# Shaping an antibody against a bacterial YbjN protein

The target is a bacterial YbjN domain-containing protein, possibly a single domain of it. Its site spans several strands, neighboring loops and a helical patch.

Target sequence: MSRTVEDVERYLAQLDRTFENDGGTFLLTGREGTPPIALRVDPPVVAVRVAIGPVPSDEAHQLRVLRRLLEYNATDLLHASYGIEDRTIVLSAGLVLDNLDANELEATLADIDLALARHVPTLHDMALH

Starting antibody Fv: VH: DVQLQESGPSLVKPSQTLSLTCSVTGDFIGWDYASWIRKFPGNRLEYMGFVLHFGISYYNPSLKSRISITRDTSKNQYYLDLNSVTTEDTATYYCANYALDYWGQGTLVTVSA VL: DIVLTQSPATLSVTPGNSVSLSCRASQSVKSSLHWYQQKSHESPRLLIKYTNKLASGIPSRFSGSGSGTDFTLSINSVETEDFGMYFCQQSRNLHYTFGGGTKLEIK

A model of the two together, with the target as the first chain:
């Protein structure tokens, strides 16, 4: 059974998330000062994305950061992955709307919340030093 | 370190568009979305909004009809356009990151005939 | 909008004494309340994030407390460099709002 924008909105409310909804595009406030999470219901999927920041301009710093992102993808993330979109580091996940439930959405958001809290300070330091 | 710097005209006539640029230098990972904030005479601060990389913006509802915030990732620049200004838009304009822990120096914009 | 009301509007203090500044929210912001200092001709400077977490580089004489709708910024043993404006700000929703400020001035 394919879920609707209304179903996703209901799930987000169950998870105690503050959000704005504009036609199936949700902006969720991040936990503990992390950046906002964009969640778009675009049948047959839900796309979840967070923009982390630009790839570093210094080539040595960039290499270290990009290598670490790949390592995090392989070892620390279950439902999401890092990528690059137009020189911006993005953490993203996709969910199929068919039979989507609140638990699947919760698990994906939890993976993102944990990554933002654990990885971003380390990546920030690597970009500067 | 990360630095933000506002630039643009200091004087704008009523009914024109106020256009400001925020230039970001330094490598910052984390909360690097540019937000725009303004401070009116009398020390009132107003959050104006932000823009995300993938084309989604949030705007203060009181400004939504006349504000646009955009970015140019290749230049590490963020732009504020405020249309149809009046003298009540006279303020010091700041850019800051999303978490508001890094702020530019601010630029005073006076709207006057 | 979540309205933040700061009191007092002005607080006069002799250096060395301690002060407390109040911020009250019109509805619960849980712990999402932050404090800024702004001196004349300077940009706001983050002091306290998330009610009670000291920002990097801020002296330990600054502290925050509270929850929900009532929040306090405390400055133990005020120094001459502490005079200026203090603002609270909430991030409970995307429509961030600021308090009207408290001016801390020398007595």
């Amino acid at each position: 059974m394919s879920r609707t924008v209304e179903d996703v909105e209901r799930y987000l409310a169950q998870l105690d998330r503050t959000f704005e909804n504009d036609g199936g595009t949700f902006l969720l406030t991040g936990r503990e000062g992390t950046p906002p999470i964009a969640l778009r219901v675009d049948p047959p999927v839900v796309a979840v994305r967070v923009a982390i920041g630009p790839v570093p301009s210094d080539e040595a710093h960039q290499l270290r950061v990009l290598r670490r992102l790949l390592e995090y993808n392989a070892t620390d993330l279950l439902h999401a992955s890092y990528g690059i979109e137009d020189r911006t580091i993005v953490l993203s996940a996709g969910l199929v709307l068919d039979n989507l439930d609140a638990n699947e959405l919760e698990a994906t958001l939890a993976d993102i919340d944990l990554a933002l809290a654990r990885h971003v300070p380390t990546l920030h330091d690597m970009a500067l030093h | 370190d990360v630095q933000l710097q506002e630039s643009g005209p200091s004087l704008v006539k009523p009914s024109q568009t106020l256009s400001l640029t925020c230039s970001v230098t330094g490598d910052f990972i984390g909360w690097d979305y540019a937000s725009w904030i303004r401070k009116f005479p009398g020390n009132r601060l107003e959050y104006m909004g932000f823009v995300l990389h993938f084309g989604i913006s949030y705007y203060n509802p009181s400004l939504k009809s006349r504000i646009s915030i955009t970015r140019d990732t290749s230049k590490n620049q963020y732009y504020l356009d405020l249309n149809s200004v009046t003298t009540e838009d006279t303020a010091t304009y700041y850019c800051a990151n999303y978490a508001l822990d890094y702020w530019g120096q601010g630029t005073l914009v006076t709207v006057s005939a | 909008d979540i309205v933040l009301t700061q009191s007092p509007a002005t607080l006069s203090v002799t250096p060395g004494n301690s002060v407390s500044l109040s911020c009250r929210a019109s509805q619960s912001v849980k712990s999402s309340l932050h404090w800024y200092q702004q001196k004349s001709h300077e940009s706001p400077r983050l002091l306290i994030k998330y009610t009670n977490k000291l920002a990097s580089g801020i002296p330990s004489r600054f502290s925050g407390s509270g929850s929900g709708t009532d929040f306090t910024l405390s400055i133990n043993s005020v120094e001459t460099e502490d005079f200026g404006m203090y603002f609270c700000q909430q991030s409970r929703n995307l429509h961030y709002t600021f308090g009207g400020g408290t001016k801390l001035e020398i007595k």

Antibody residues are marked VH or VL, and unmarked residues are the target's. Numbering runs sequentially along each chain. All structures and binding effects here are computed and would need testing in the laboratory. Each variant is made from, and compared with, the current lead, initially the starting antibody.

## Variant 1

Q: What follows from VH Phe28 to Tyr and VH Ile29 to Leu in CDR-H1, plus VL Lys53 to Arg in CDR-L2?

A: Computed binding is about unchanged, so the lead stays. VH Tyr28 loses contact with His124, and VH Leu29 trades Val65, Leu123, Ala127 and a backbone hydrogen bond to His124 for Leu128. VL Arg53, still positive, keeps the salt bridge to Glu32.

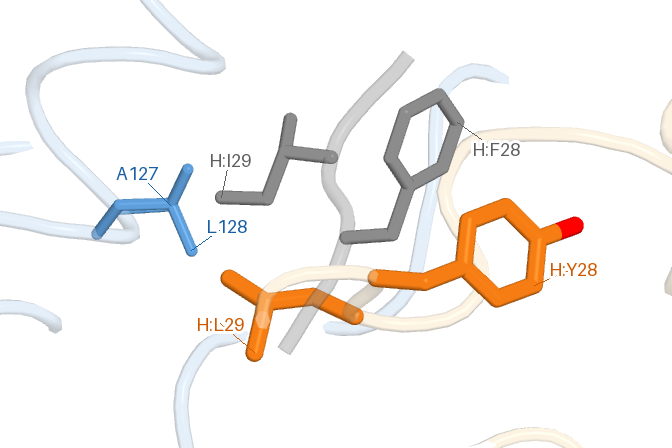
VH Ile29 to Leu and VH Phe28 to Tyr near Ala127 and Leu128, with the old binder overlaid on the new pose (old side chains gray, new orange, target blue). Only one of the repeated predictions is pictured each time, with dashes for its possible hydrogen bonds; a bond that most other predictions lack is treated as absent in the text.

## Variant 2

Q: How does VH Asp32 to Lys fare with VH Ala99 to Leu in CDR-H3?

A: It scores far below the current lead, with no reliable pose. VH Asp32 only grazes Pro54 and VH Ala99 has no stable contact, so lost contacts explain little. Added bulk or the reversed charge may be responsible.

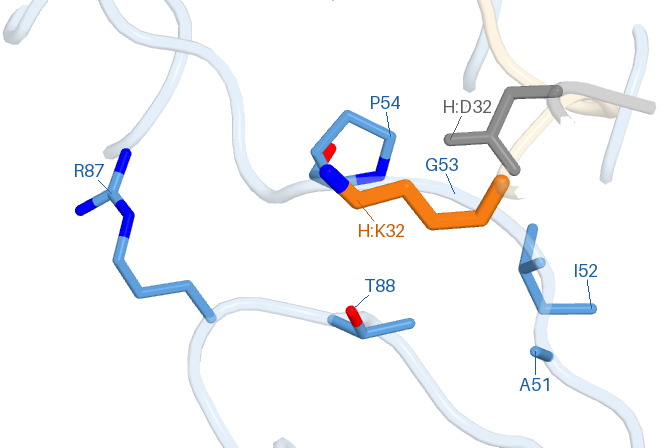
VH Asp32 to Lys, overlaid on the earlier pose near Ala51 through Pro54, Arg87 and Thr88.

## Variant 3

Q: What about VH Asp27 to Asn, VH Ser57 to Leu and VH Tyr102 to Arg?

A: The predicted effect is strongly negative, and the pose is uncertain. Only VH Asp27 had substantial contacts, hydrogen bonding to the target's Ser57. Removing its charge may matter, but the replacement is not isolated.

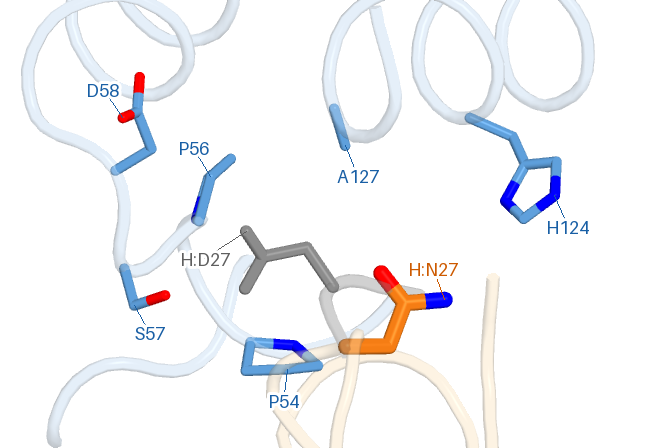
VH Asp27 to Asn, overlaid on the earlier pose near Pro54, Ser57 and His124.

## Variant 4

Q: What happens with VH Asp27 to Gln and, in CDR-H2, VH Phe50 to Trp?

A: Computed binding goes down sharply, again without a dependable pose. Glutamine is longer than aspartate and neutral, while tryptophan enlarges a ring that rests against Pro36. Either could disturb the fit.

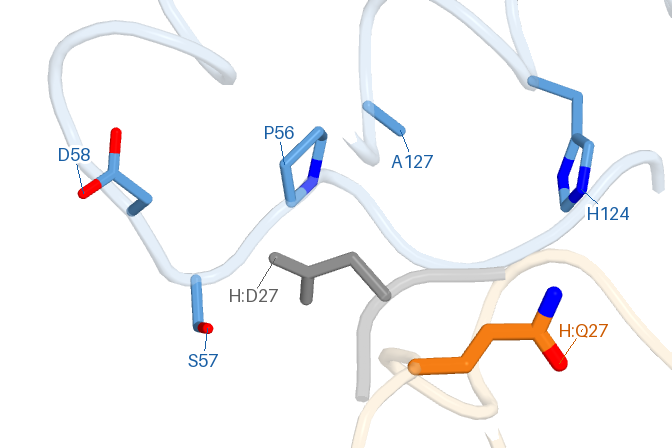
VH Asp27 to Gln, overlaid on the earlier pose near Pro56, Ser57 and His124.

## Variant 5

Q: How do VH Tyr33 to Phe, VL Tyr50 to Leu and VL Leu94 to Pro combine?

A: They are predicted to weaken binding. Removing the tyrosine hydroxyls costs hydrogen bonds to the backbones of Ala51 (from VH) and Gly33 (from VL). VH Phe33 also leaves Pro35 and Pro36. VL Pro94 keeps the leucine's contacts and adds Phe19, apparently without compensating.

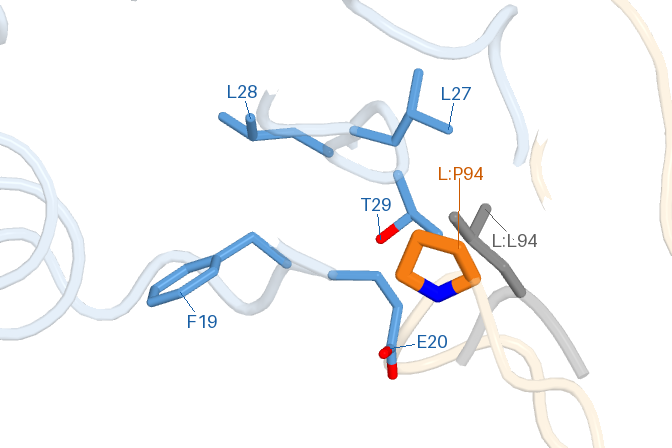
VL Leu94 to Pro beside Phe19, Glu20, Leu27 and Thr29.

## Variant 6

Q: Consider VH His53 to Tyr in CDR-H2, with VL Arg92 to His and VL Leu94 to Tyr in CDR-L3. What results?

A: This variant is expected to be a weaker binder. VH Tyr53 gives up the histidine's hydrogen bond to the Glu85 backbone and its contacts with Asp86 and Thr88. VL His92 loses a hydrogen bond to Thr18. These losses seem to outweigh VL Tyr94's new bond to the Leu28 backbone.

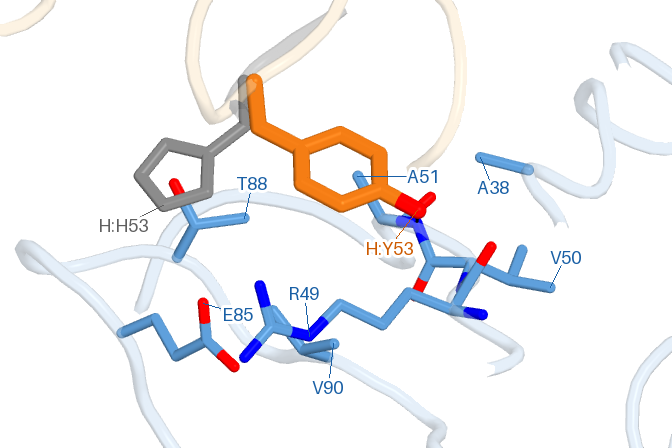
VH His53 to Tyr near Arg49, Ala51, Glu85 and Thr88.

## Variant 7

Q: What comes of VH Asp27 to Ser, VH Phe28 to Ser and VL Leu94 to Lys?

A: The variant scores far below the current lead and cannot be placed reliably. The serines remove an acid near Ser57 and a ring against His124, while lysine brings charge toward nonpolar Leu27. Their separate effects are unknown.

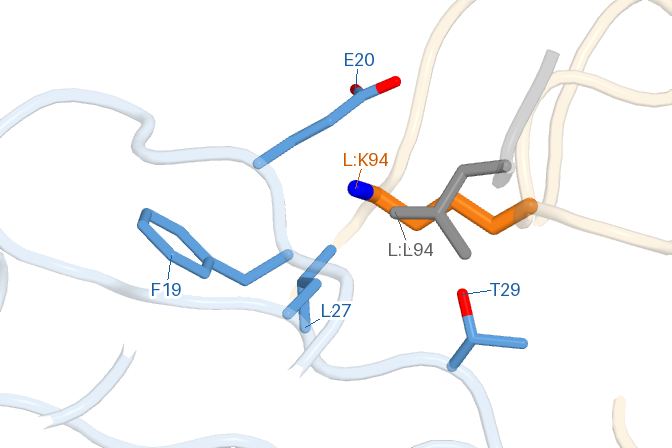
VL Leu94 to Lys near Phe19, Glu20, Leu27 and Thr29.

## Variant 8

Q: What do VH Ile29 to Phe, VH Tyr33 to Val and VH Tyr58 to Phe do?

A: They are predicted to strengthen binding, and this becomes the current lead. VH Phe29 spans Ile52, Gly53, Leu123, His124 and Ala127, a largely nonpolar surface that plausibly suits a broad ring. VH Phe58 settles against Glu20. VH Val33 loses the tyrosine's contacts, so these are evidently dispensable here.

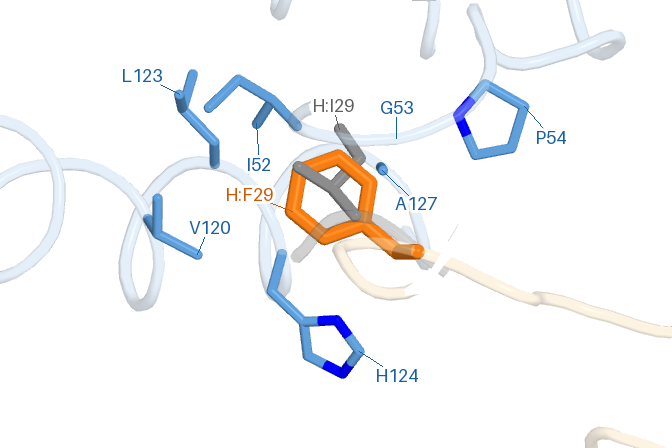
VH Ile29 to Phe among Ile52, Gly53, Leu123, His124 and Ala127.

## Variant 9

Q: How does the antibody respond to VH Gly30 to Lys, VH Ser57 to Tyr and VL Lys53 to Asp?

A: Computed binding falls steeply, and no trustworthy pose emerges. VL Asp53 would face Glu32 with like charge where there was a salt bridge. VH Lys30 adds charge where glycine made a backbone hydrogen bond with Ile52. Either may contribute.

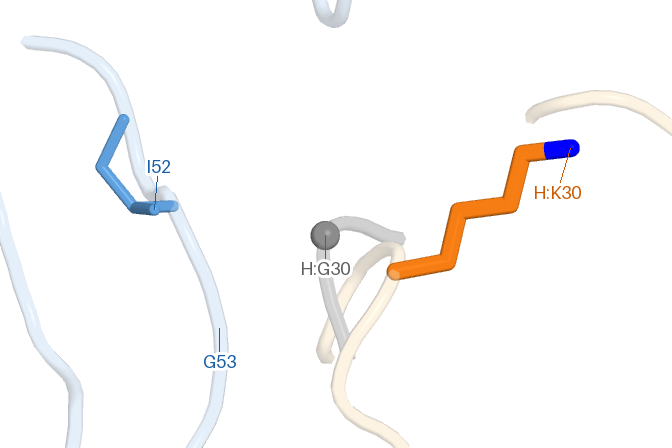
VH Gly30 to Lys near Ile52 and Gly53.

## Variant 10

Q: What is the effect of VH Ser57 to Ile with VL Tyr50 to Asp?

A: The predicted effect is large and negative. VH Ile57, like serine, merely brushes Leu27. The likelier cause is VL Asp50, which forfeits the ring's contact with Glu32 and the hydrogen bond to the Gly33 backbone, and puts acid near acid.

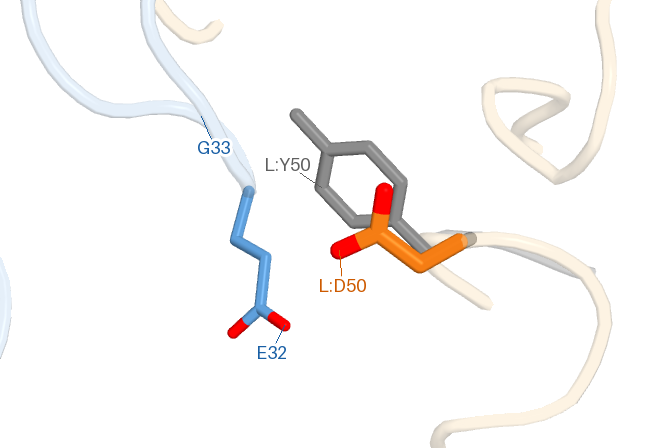
VL Tyr50 to Asp beside Glu32 and Gly33.

## Variant 11

Q: What follows from VH Gly30 to Leu, VH Asp32 to Ala and VL Arg92 to Tyr?

A: Computed binding goes up, giving a new lead. VH Leu30 reaches Val120, a hydrophobic match that may help, and the backbone bond with Ile52 passes to VH Trp31. VH Ala32 gives up a hydrogen bond to Thr88. VL Tyr92 remains peripheral.

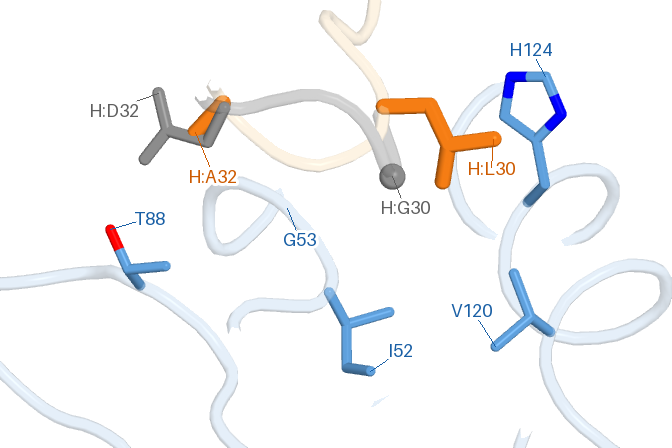
VH Gly30 to Leu and VH Asp32 to Ala near Ile52, Thr88 and Val120.

## Variant 12

Q: Within CDR-H2, how do VH Phe54 to Thr, VH Ile56 to Tyr and VH Phe58 to Trp fare?

A: They score far below the current lead. VH Phe54 covered Ala38, Arg49, Val50, Ala51 and Val90, whereas the small threonine reaches only Ala51, probably the main loss. VH Tyr56 keeps the same partners, and VH Trp58's new hydrogen bond to Glu20 does not rescue the variant.

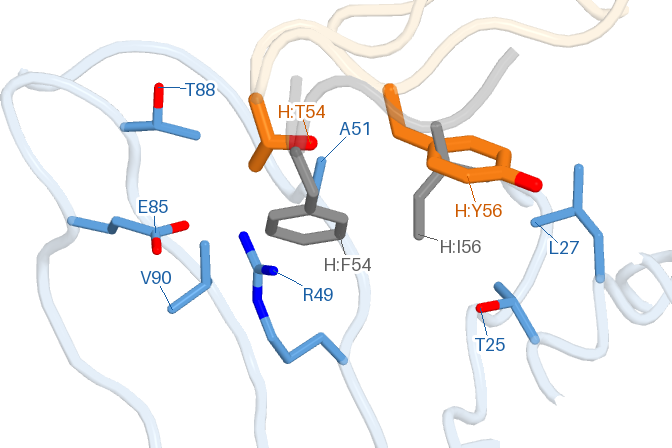
VH Phe54 to Thr and VH Ile56 to Tyr near Thr25, Leu27, Arg49, Ala51 and Val90.

## Variant 13

Q: What happens with VH Phe28 to Glu and VH Leu52 to Met?

A: This variant is expected to be a stronger binder and takes the lead. VH Glu28 leaves the helix, lies along Pro54 and Pro56, and hydrogen bonds to Ser57's side chain and backbone. VH Asp27 now bonds to His124. Flexible VH Met52 fits against Pro36, Ala38 and Ala51. Both replacements may help, although VH Trp31 loses its contacts with Gly33 through Pro35.

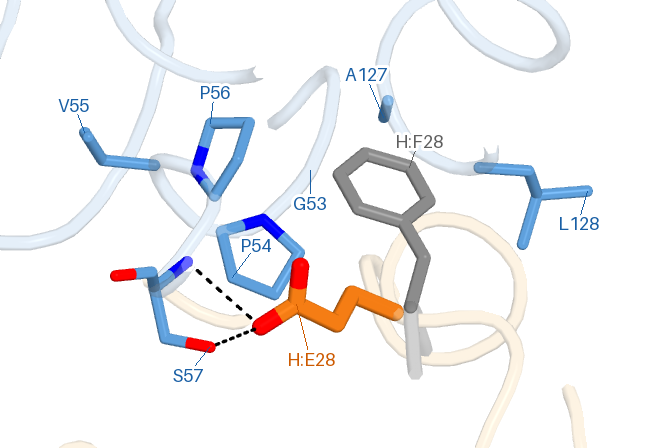
VH Phe28 to Glu near Pro54, Pro56, Ser57 and Leu128.

## Variant 14

Q: What about VH Glu28 to Ile, VH Phe50 to Trp and VH Phe54 to Ala?

A: They are predicted to weaken binding greatly. VH Ile28's side chain cannot hydrogen bond to Ser57, and VH Ala54 loses all the ring's contacts, echoing variant 12. VH Trp50 adds Leu27, apparently too little in return.

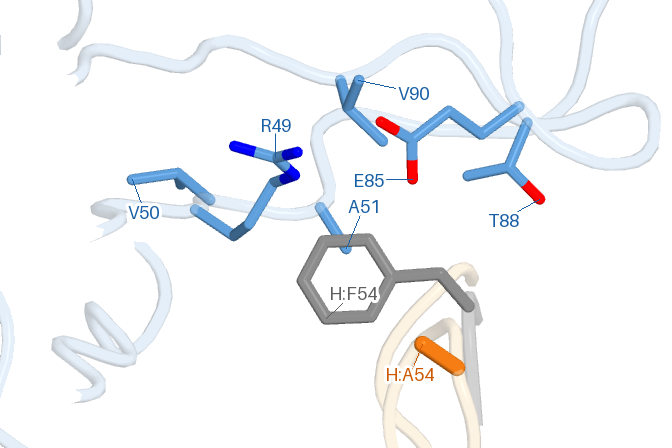
VH Phe54 to Ala near Arg49, Val50, Ala51, Thr88 and Val90.

## Variant 15

Q: How does VH Phe29 to Val fare alongside VH Phe50 to Tyr?

A: Computed binding drops sharply, leaving the pose unresolved. Valine is probably too short to bridge Ile52, Ile89 and the helix, while tyrosine adds a polar group near Pro36. The two effects cannot be separated.

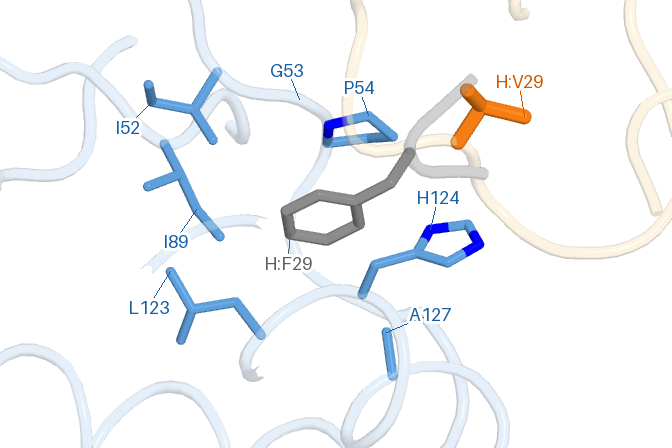
VH Phe29 to Val near Ile52, Ile89, Leu123 and Ala127.

## What the predictions favor

The best design is variant 13, which also carries the replacements from variants 8 and 11. It scores far above the start, with a confidently modelled interface.

Final antibody: VH: DVQLQESGPSLVKPSQTLSLTCSVTGDEFLWAVASWIRKFPGNRLEYMGFVMHFGISFYNPSLKSRISITRDTSKNQYYLDLNSVTTEDTATYYCANYALDYWGQGTLVTVSA VL: DIVLTQSPATLSVTPGNSVSLSCRASQSVKSSLHWYQQKSHESPRLLIKYTNKLASGIPSRFSGSGSGTDFTLSINSVETEDFGMYFCQQSYNLHYTFGGGTKLEIK

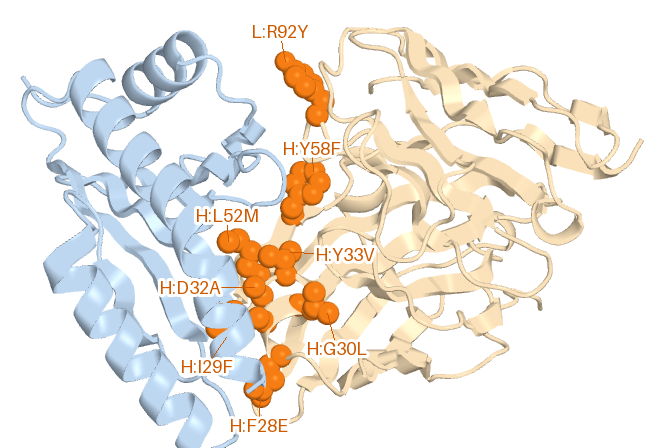
The final complex, with the target pale blue, the binder pale orange and side chains that differ from the start as orange spheres.

No replacement is tested alone, so these preferences are inferences. The predictions favor a hydrophobic core: VH Phe29 between strand and helix, VH Phe54 across Arg49 through Ala51 and Val90, and VH Phe50, VH Met52 and VH Tyr98 around Pro36. VH Phe58 and VL Leu94 cover Glu20 and Leu27.

Around that core, they favor acids at VH 27 and 28 for His124 and Ser57, VH His53 near Thr88, and VL Tyr50 for the Gly33 backbone. Positive side chains at VL 30, VL 53 and VH 64 meet Asp16, Glu32 and Asp22, respectively.

They argue against shrinking VH Phe29 or VH Phe54, enlarging VH Phe50, neutralizing VH Asp27, placing lysine at VH 30 or 32, and pointing acids toward Glu32.